# Minibinder against the Enterobacterales integrase catalytic region

Target, the integrase catalytic region from Enterobacterales: MRPVCRTSCLQAHRFVPVDLPLLRPAAPNLTWSMDFVMDALATGRRIKCLTCVDDFTKECLTVTVAFGISGVQVTRILDSIALLRGYPATIRTDQGPEFTCRALDQWAYEHGVELRLIQPGKPTQNGFIESFNGRFRDECLNEHWFSDVSHARKTISEWRQD

Starting binder, a 65-residue minibinder: SEQAIFDYLENIIERLENREMTPEEMREYARELKKLQAGNPFNSPDVKEFYDYAIEELEERLEEQ

The two are predicted to dock like this:
């Protein structure tokens, strides 16, 4: 218990909601969101898609498809985006093991990027990327039978350009 | 066959994800996978990519030990 209540009681009039809505970034390339979307090839072979968006522009920054994506590979994908756009101030992710690994933590520290982990069950903290991923699944992934990863990448690239 | 290679690699990844693999097993698999990949330079791009992912995941987990 901290004895700071006297003068700071006047400051306690500030309202800080416990469950804040998603804060919109003030500019492009300031805040990115990323997440994984799972699918399978026609053979049943599992694939992963890393999606990343700019929360201000609503621009898709990548949809990278592979059989699996390690934490180190996530950092390489983020570096490739940053090569073109520079690094963001903040990246929002869920708490999956791919996003809570040492490689990503070290990468974020090295580039001055703040990782904001979305709390489980707080969909307002993950708003636009959830909408993007829903459309990606409904309009692209669910509309195709992928024969191999190259086919999936080509199809996703064509969908993305739409 | 490529299907047999995919099945083998998926089994390794599943065991790794389920934390059913000791660090010594991880080292042994990383060495074995490197040998298997090098021993067949005509693997399809998908097989090459899956080998690369599996090896990298094993090595990353070992570094976090």
């Amino acid at each position: 218990m901290r004895p700071v209540c006297r003068t700071s009681c006047l400051q306690a009039h500030r309202f800080v909601p416990v469950d804040l809505p998603l804060l919109r970034p003030a500019a492009p390339n300031l805040t990115w969101s990323m997440d994984f979307v799972m699918d399978a090839l026609a053979t049943g072979r599992r694939i992963k898609c890393l999606t990343c968006v700019d929360d201000f522009t609503k621009e898709c920054l990548t949809v990278t498809v592979a059989f699996g994506i390690s934490g180190v590979q996530v950092t390489r994908i983020l570096d490739s985006i940053a090569l073109l756009r520079g690094y963001p101030a903040t990246i929002r992710t869920d708490q999956g093991p791919e996003f809570t690994c040492r490689a990503l933590d070290q990468w974020a520290y090295e580039h001055g990027v703040e990782l904001r982990l979305i709390q489980p069950g707080k969909p307002t903290q993950n708003g636009f990327i959830e909408s993007f991923n829903g459309r990606f699944r409904d309009e692209c992934l669910n509309e195709h039978w992928f024969s191999d990863v190259s086919h999936a990448r080509k199809t996703i690239s064509e969908w993305r350009q739409d | 066959s490529e299907q047999a290679i995919f099945d083998y690699l998926e089994n390794i990844i599943e065991r790794l994800e389920n934390r059913e693999m000791t660090p010594e097993e991880m080292r042994e698999y990383a060495r074995e996978l490197k040998k298997l990949q090098a021993g067949n330079p005509f693997n399809s791009p998908d097989v090459k990519e899956f080998y690369d992912y599996a090896i990298e995941e094993l090595e990353e987990r070992l570094e976090e030990q």

All structures and outcomes here were computed, not measured: each verdict reflects how favorably a model rated the interface.

## Helix 1 and the middle of helix 3

Trial 1 combined E17L, on binder helix 1, with Y53N, on binder helix 3. Computed binding went down, so the starting design remained the reference. In that design, E17 formed a salt bridge with target R46, while Y53 lay against target G68 and I69. Neither replacement side chain was placed with confidence. Leucine has no charge to offer an arginine, and asparagine lacks tyrosine's ring, which may explain the loss. The pair was tested together, so the blame cannot be divided.

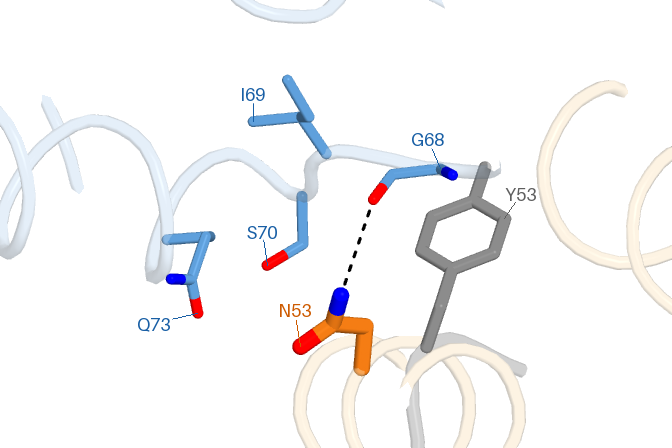
Close-up of Y53N, with the old side chain in gray, the new one in orange and target residues G68, I69, S70 and Q73 in blue. In every panel, a dashed line is a polar contact in that particular model; some don't hold up in repeat predictions, and the text doesn't count them.

Trial 2 paired Y29D, on binder helix 2, with E57L, on binder helix 3. The combination was predicted to be advantageous, and both mutations were carried into the new reference. The direct contacts hardly account for it: position 29 had no lasting target contact before or after, and position 57 only grazed target S70 in both versions. Elsewhere, E17 added a salt bridge with target K48 and Y53 reached S70, but F6 lost its contact with target F67 and E56 its contact with target V72. Which mutation helped, and how, stays open.

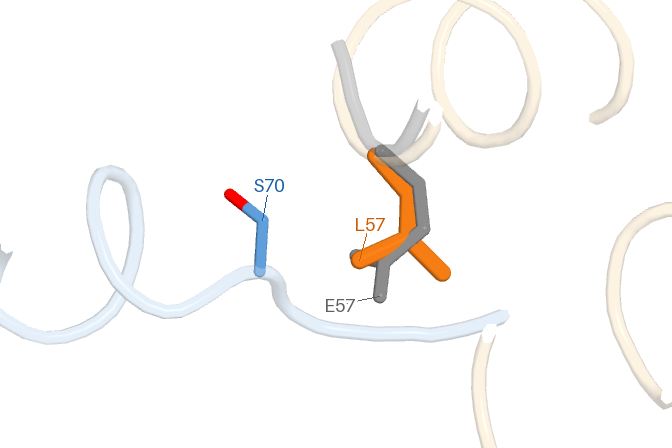
Close-up of E57L beside target residue S70.

## Helix 3 from R153 to V72, with helix 1 at R46 and K48

Trial 3 tested E49Q on binder helix 3. It was predicted to be severely damaging and was not carried forward. E49 had rested against target F67 and formed a salt bridge with target R153. The glutamine had no reliable predicted position. It is nearly the same size as glutamate but neutral, so the lost charge opposite R153 is the likeliest reason.

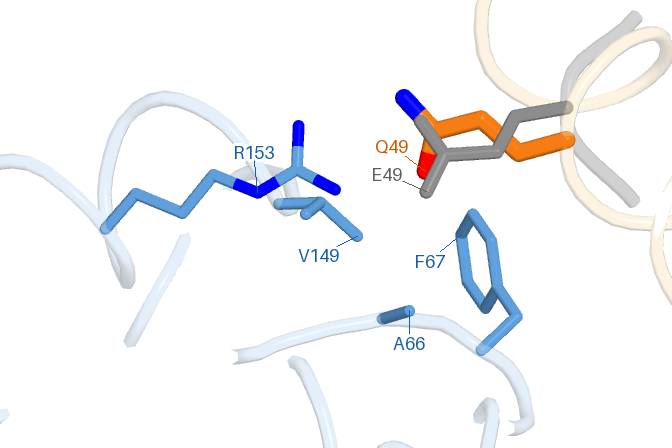
Close-up of E49Q, with target residues A66, F67, V149 and R153.

Trial 4 returned to binder helix 1 with E17L, this time alone. Computed binding fell sharply, and the reference stood. E17 had bridged both target R46 and K48; L17 merely brushed K48 and P97. Binder E56 picked up a hydrogen bond and packing with target Q73, but this did not make up the difference. An uncharged side chain probably wastes a spot flanked by two positive residues.

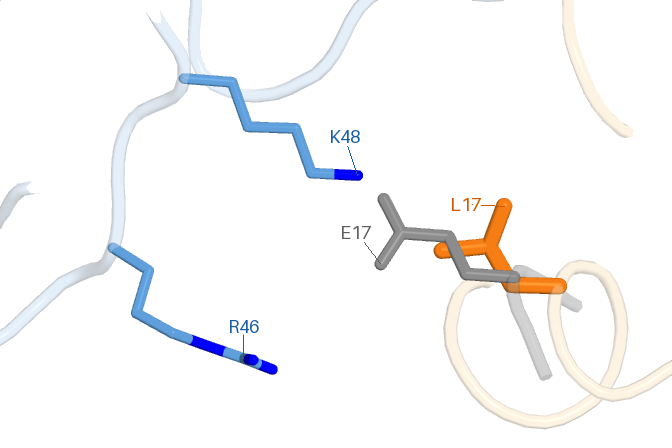
Close-up of E17L near target residues R46 and K48.

Trial 5 changed binder helix 3 with E60M. The variant is expected to be a much weaker binder, and E60 was retained. That glutamate's side chain had hydrogen-bonded to the backbone of target G71 and V72 while also packing on V72. Methionine was not confidently placed. It is similar in length but has no carboxylate, so it could not be expected to replace those hydrogen bonds.

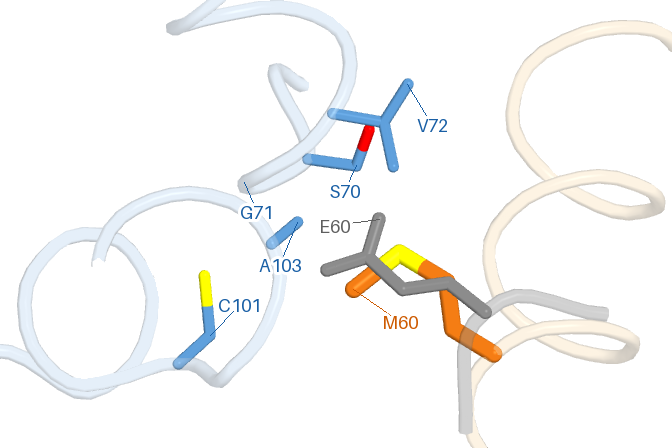
Close-up of E60M, with target residues S70, G71, V72, C101 and A103.

Trial 6 put the opposite charge on binder helix 1 with E17R. This was predicted to be highly damaging, leaving the reference unchanged. The salt bridges from E17 to target R46 and K48 had no counterpart in the variant, whose arginine lacked a dependable position. Like charges repel, which would make this a poor place for a positive side chain.

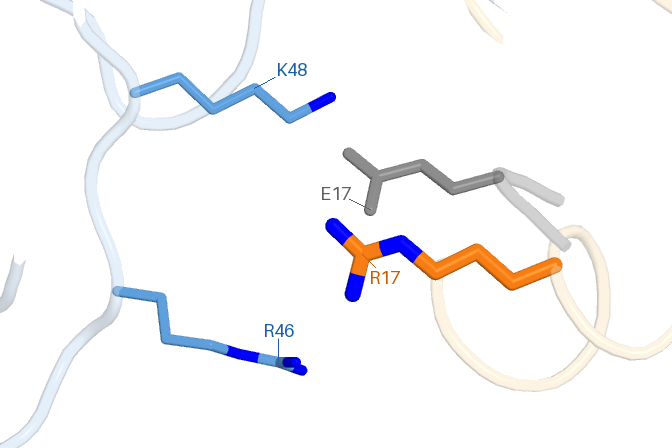
Close-up of E17R near target residues R46 and K48.

Trial 7 joined D46F and E60Q, both on binder helix 3. Computed binding went down by a wide margin; neither mutation was adopted. D46 had packed on target F67, and E60 had held the backbone of target G71 and V72. Both new side chains were left in uncertain positions. Glutamine can still form hydrogen bonds but is neutral, while phenylalanine trades a charged group for a bulky ring. The trial does not show which change mattered more.

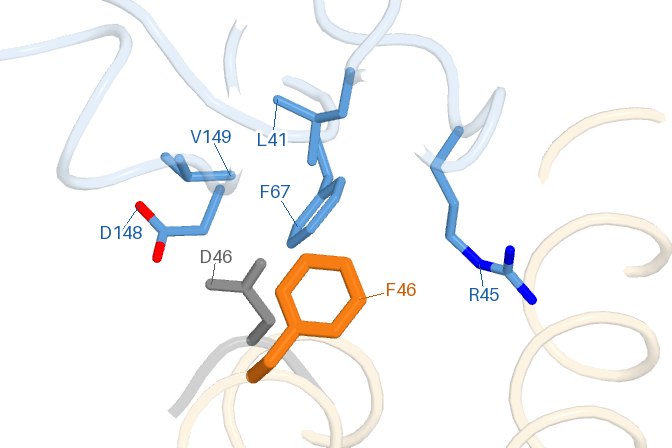
Close-up of D46F, with the variant laid onto the earlier design's pose and target residues L41, R45, F67, D148 and V149 shown.

## The R45 and F67 patch

Trial 8 made one mutation, F6W, on binder helix 1. It is expected to be a far stronger binder, and W6 became part of the reference. F6 had packed on target R45 alone; W6 covered both R45 and F67. Tryptophan's larger aromatic surface plausibly suits a patch that offers a long, charged side chain next to a phenylalanine ring.

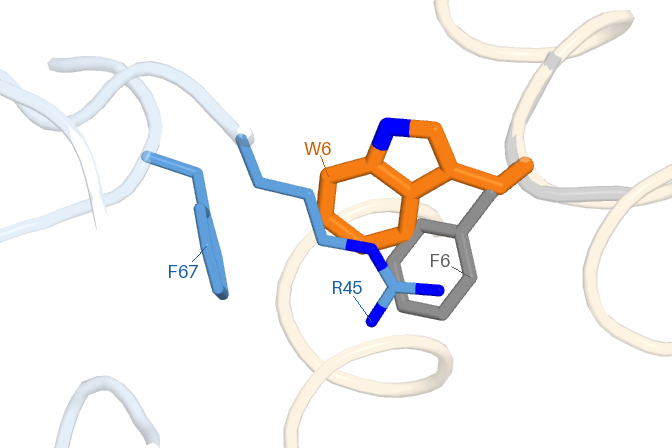
Close-up of F6W against target residues R45 and F67.

Trial 9 brought together F50M and E60R on binder helix 3. The pair was predicted to be strongly damaging, so the W6 design remained the reference. F50 had packed on target F67, and E60 had hydrogen-bonded to the backbone of target G71 and V72 while packing on both. Neither new side chain settled into a trustworthy position. Methionine gives up an aromatic ring and arginine reverses a charge; either could have hurt, and the trial cannot separate them.

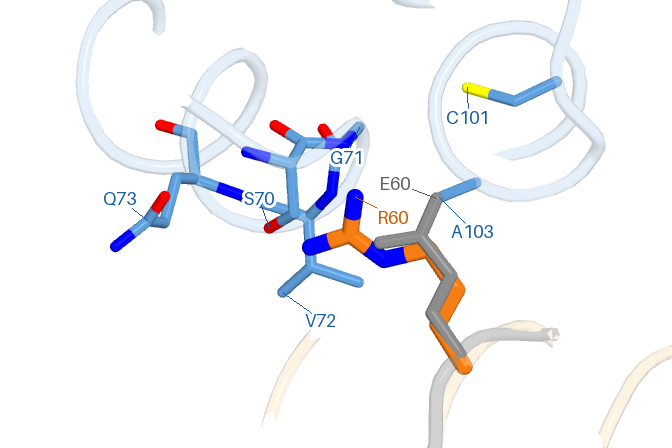
Close-up of E60R, with the variant laid onto the earlier design's pose and target residues S70, G71, V72, Q73, C101 and A103 shown.

## R46 and K48, then the stretch from S70 to R76

Trial 10 tried E17W on binder helix 1. Computed binding went down, and E17 stayed. The tryptophan did find a place, packing on target P97 and E98, but the salt bridges with target R46 and K48 were gone. New surface contact apparently did not compensate for the missing negative charge.

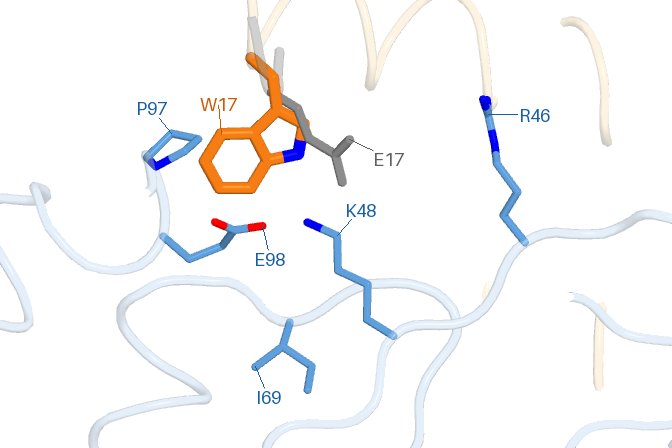
Close-up of E17W, with target residues R46, K48, I69, P97 and E98.

Trial 11 isolated E60K on binder helix 3. A much weaker binder is expected, and the mutation was dropped. E60's hydrogen bonds to the backbone of target G71 and V72, and its packing there, were not replaced by any confidently placed contact. Lysine swaps a negative charge for a positive one, which is likely unwelcome on a surface that also presents R76 and R102.

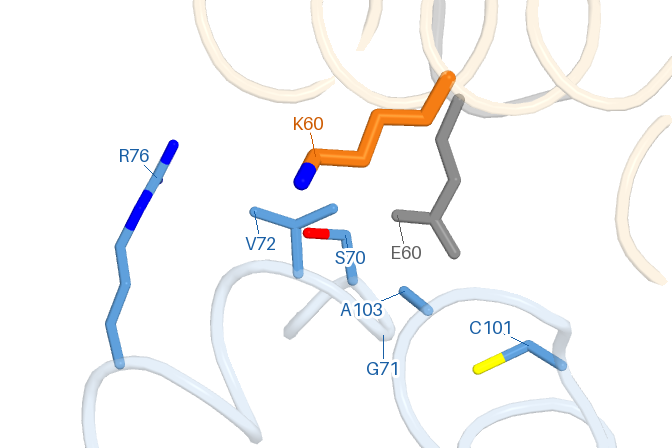
Close-up of E60K, with the variant laid onto the earlier design's pose and target residues S70, G71, V72, R76, C101 and A103 shown.

Trial 12 exchanged a charge for a greasy side chain with E56L, on binder helix 3. This was predicted to be very damaging, so E56 remained. It had packed on target S70 and paired with target R76; L56 packed on V72 and Q73 instead. Other binder residues shifted too. Q3 and E10 gained polar contacts with target R45 and D46 reached V149, while E17 lost K48, E49 lost F67 and E64 lost its backbone hydrogen bond to R102. The missing partner for R76 is a reasonable explanation for at least part of the drop.

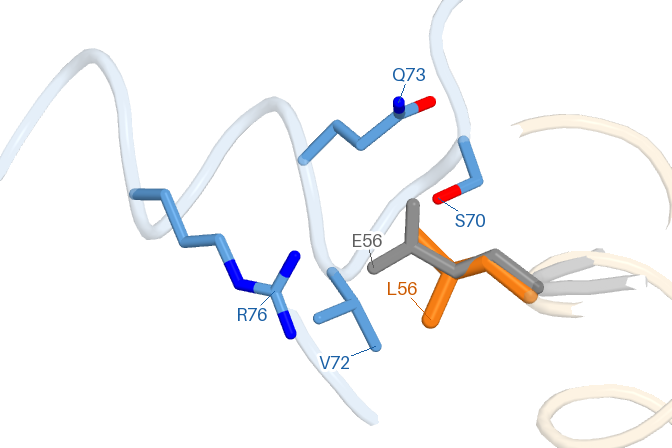
Close-up of E56L, with target residues S70, V72, Q73 and R76.

## Positions 6 and 53, facing R45 through S70

Trial 13 combined W6E, on binder helix 1, with E60Y, on binder helix 3. Computed binding dropped heavily, and the reference was kept. W6 had covered target R45 and F67, and E60 had gripped the backbone of G71 and V72. Neither substitute was positioned with confidence. The variant gave up a large aromatic surface at one site and a negative charge at the other, with no way to tell their effects apart here.

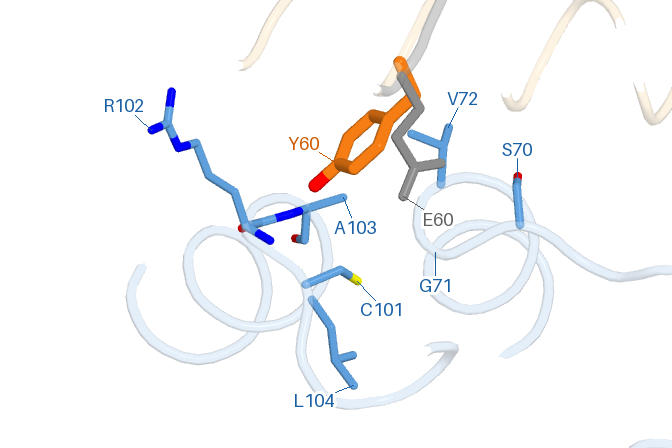
Close-up of E60Y, with the variant laid onto the earlier design's pose and target residues S70, G71, V72, C101, R102, A103 and L104 shown.

Trial 14 joined N18K, on binder helix 1, to Y53F, on binder helix 3. The pair was predicted to be markedly damaging and went no further. Position 18 had no steady target contact in either version, and F53 packed on the same target residues as Y53: G68, I69 and S70. Elsewhere, Q3 gained a hydrogen bond to target R45 and E17 lost its salt bridge with K48. Phenylalanine lacks tyrosine's hydroxyl, but these contacts do not explain so large a fall, nor which mutation caused it.

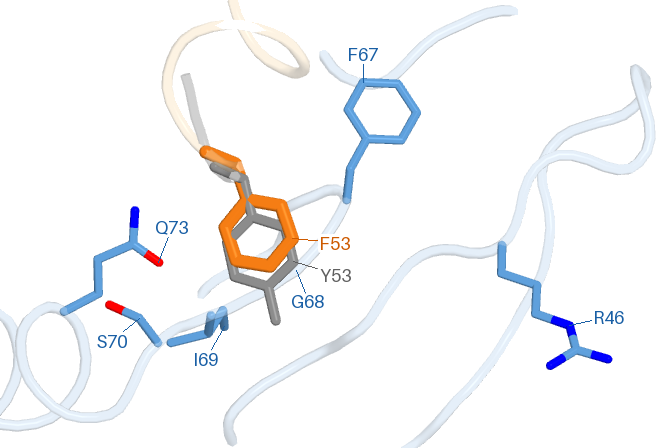
Close-up of Y53F, with target residues R46, F67, G68, I69, S70 and Q73.

Trial 15 examined W6E by itself on binder helix 1. It is expected to be a far weaker binder, so W6 was preserved. The glutamate formed a salt bridge with target R45 but lost the packing on F67. E10 also bridged R45, F50 packed on R45 and D46 packed on V149. Even with these gains, a small charged group probably cannot stand in for tryptophan's broad aromatic surface.

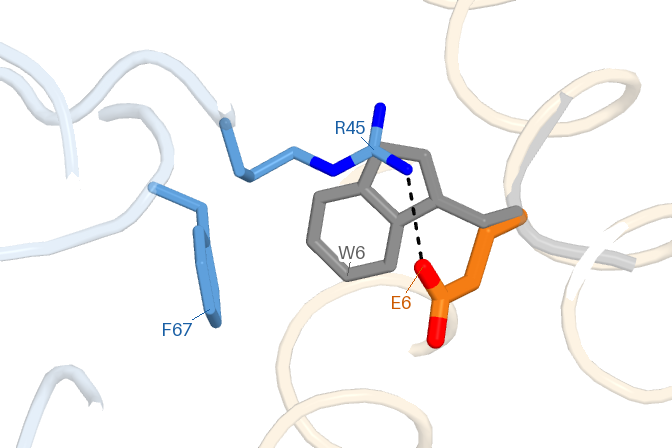
Close-up of W6E against target residues R45 and F67.

Trial 16 tested Y53E alone on binder helix 3. Computed binding went down steeply; Y53 stayed in the reference. Y53 had packed on target G68, I69 and S70. E53 instead packed on A66 and G68 and hydrogen-bonded to the backbone of F67 and G68. Q3, D46 and L57 gained contacts with target R45, V149 and S70 respectively, while E60 no longer packed on V72. The loss of the aromatic ring seems to have outweighed the added polar contacts.

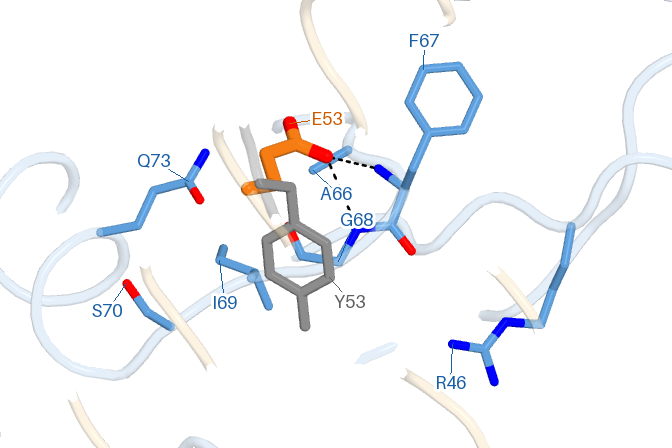
Close-up of Y53E, with target residues R46, A66, F67, G68, I69, S70 and Q73.

## R153, R102 and the helix 1 end near R45

Trial 17 paired E49Q with E60K on binder helix 3. This was predicted to be severely damaging, and both glutamates were retained. E49 had bridged target R153 and packed on F67; E60 had held the backbone of target G71 and V72. Neither new side chain had a reliable position. Each mutation had already brought a large predicted loss alone, E49Q in the reference of that time, so removing negative charge at both sites fits the result.

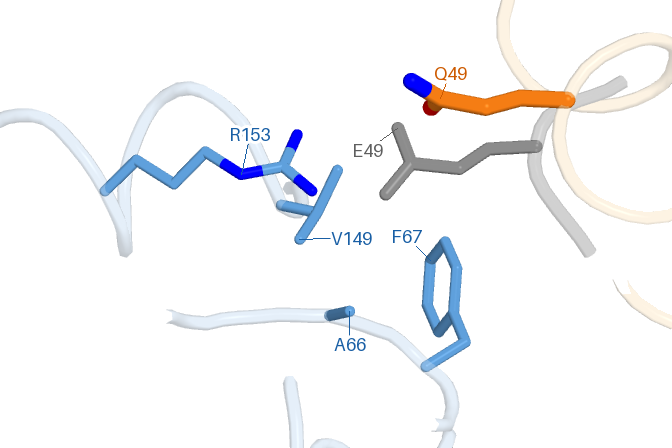
Close-up of E49Q, with the variant laid onto the earlier design's pose and target residues A66, F67, V149 and R153 shown.

Trial 18 shortened a side chain with E64A, near the end of binder helix 3. A much weaker binder is expected, and the mutation was rejected. E64 had used both its side chain and its backbone to hydrogen-bond with target R102, and had packed on it; A64 hardly met that residue. Q3 gained a hydrogen bond to target R45, but E17 lost K48 and E60 lost its packing on G71. Alanine is too short and nonpolar to replace glutamate's side-chain contacts.

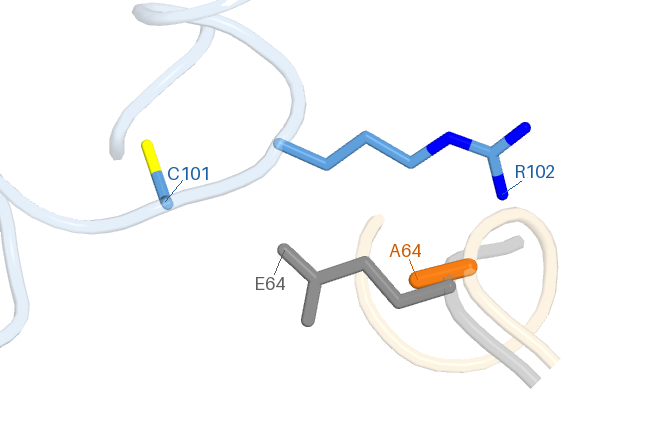
Close-up of E64A, with target residues C101 and R102.

Trial 19 combined E2K and W6E, both on binder helix 1. Computed binding went down greatly, and the reference held. E2 had only skimmed target R45, and K2 made no lasting contact. E6 packed on R45 and formed a salt bridge with it, E10 added another, and F50 packed on R45, but the W6 contact with target F67 was lost. W6E alone had already produced a large predicted drop; whether E2K added to it is unclear.

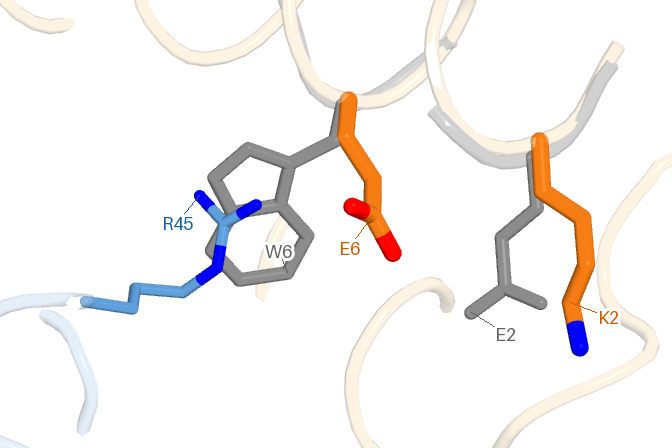
Close-up of W6E and E2K, with the old binder laid onto the new pose and target residue R45 shown.

## The final design

The best design was the one reached in trial 8, combining F6W, Y29D and E57L. It is predicted to bind far more strongly than the starting design.

Final binder: SEQAIWDYLENIIERLENREMTPEEMREDARELKKLQAGNPFNSPDVKEFYDYAIELLEERLEEQ

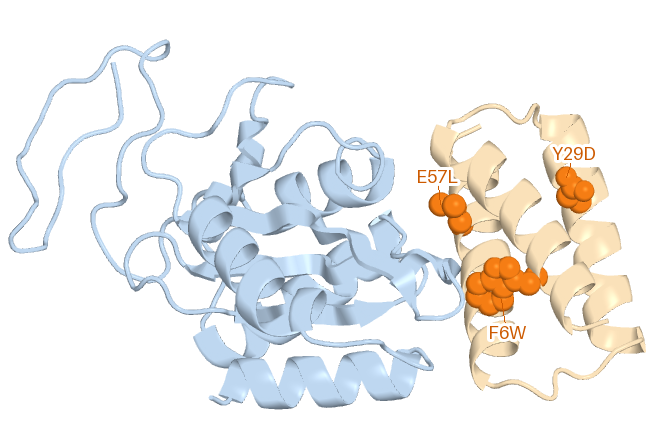
The whole final complex, with the target in pale blue, the binder in pale orange and the side chains that differ from the start as orange spheres.

## What this target wants from a binder

The predictions favor a large aromatic side chain at binder position 6, where tryptophan covers target R45 and F67. Phenylalanine was weaker there, and glutamate much weaker despite its salt bridge with R45. Tyrosine is favored at position 53, against target G68, I69 and S70. Glutamate failed there on its own, while asparagine and phenylalanine were tried only alongside other mutations.

They also favor glutamate at five positions facing a largely basic surface. E17 answers R46 and K48, and leucine, arginine and tryptophan all fell short. E49 pairs with R153, where even neutral glutamine was costly. E56 pairs with R76, E60 holds the backbone of G71 and V72, and E64 engages R102. At these sites, the predictions advise against giving up the negative charge, whether for a greasy, neutral or positive side chain.

Some lessons remain tentative. D46 and F50 both touch F67, but their replacements were tested only together with changes at E60. Y29D and E57L helped as a pair, without a clear contact to credit. More broadly, a new contact did not guarantee better computed binding: several variants gained some and still lost ground.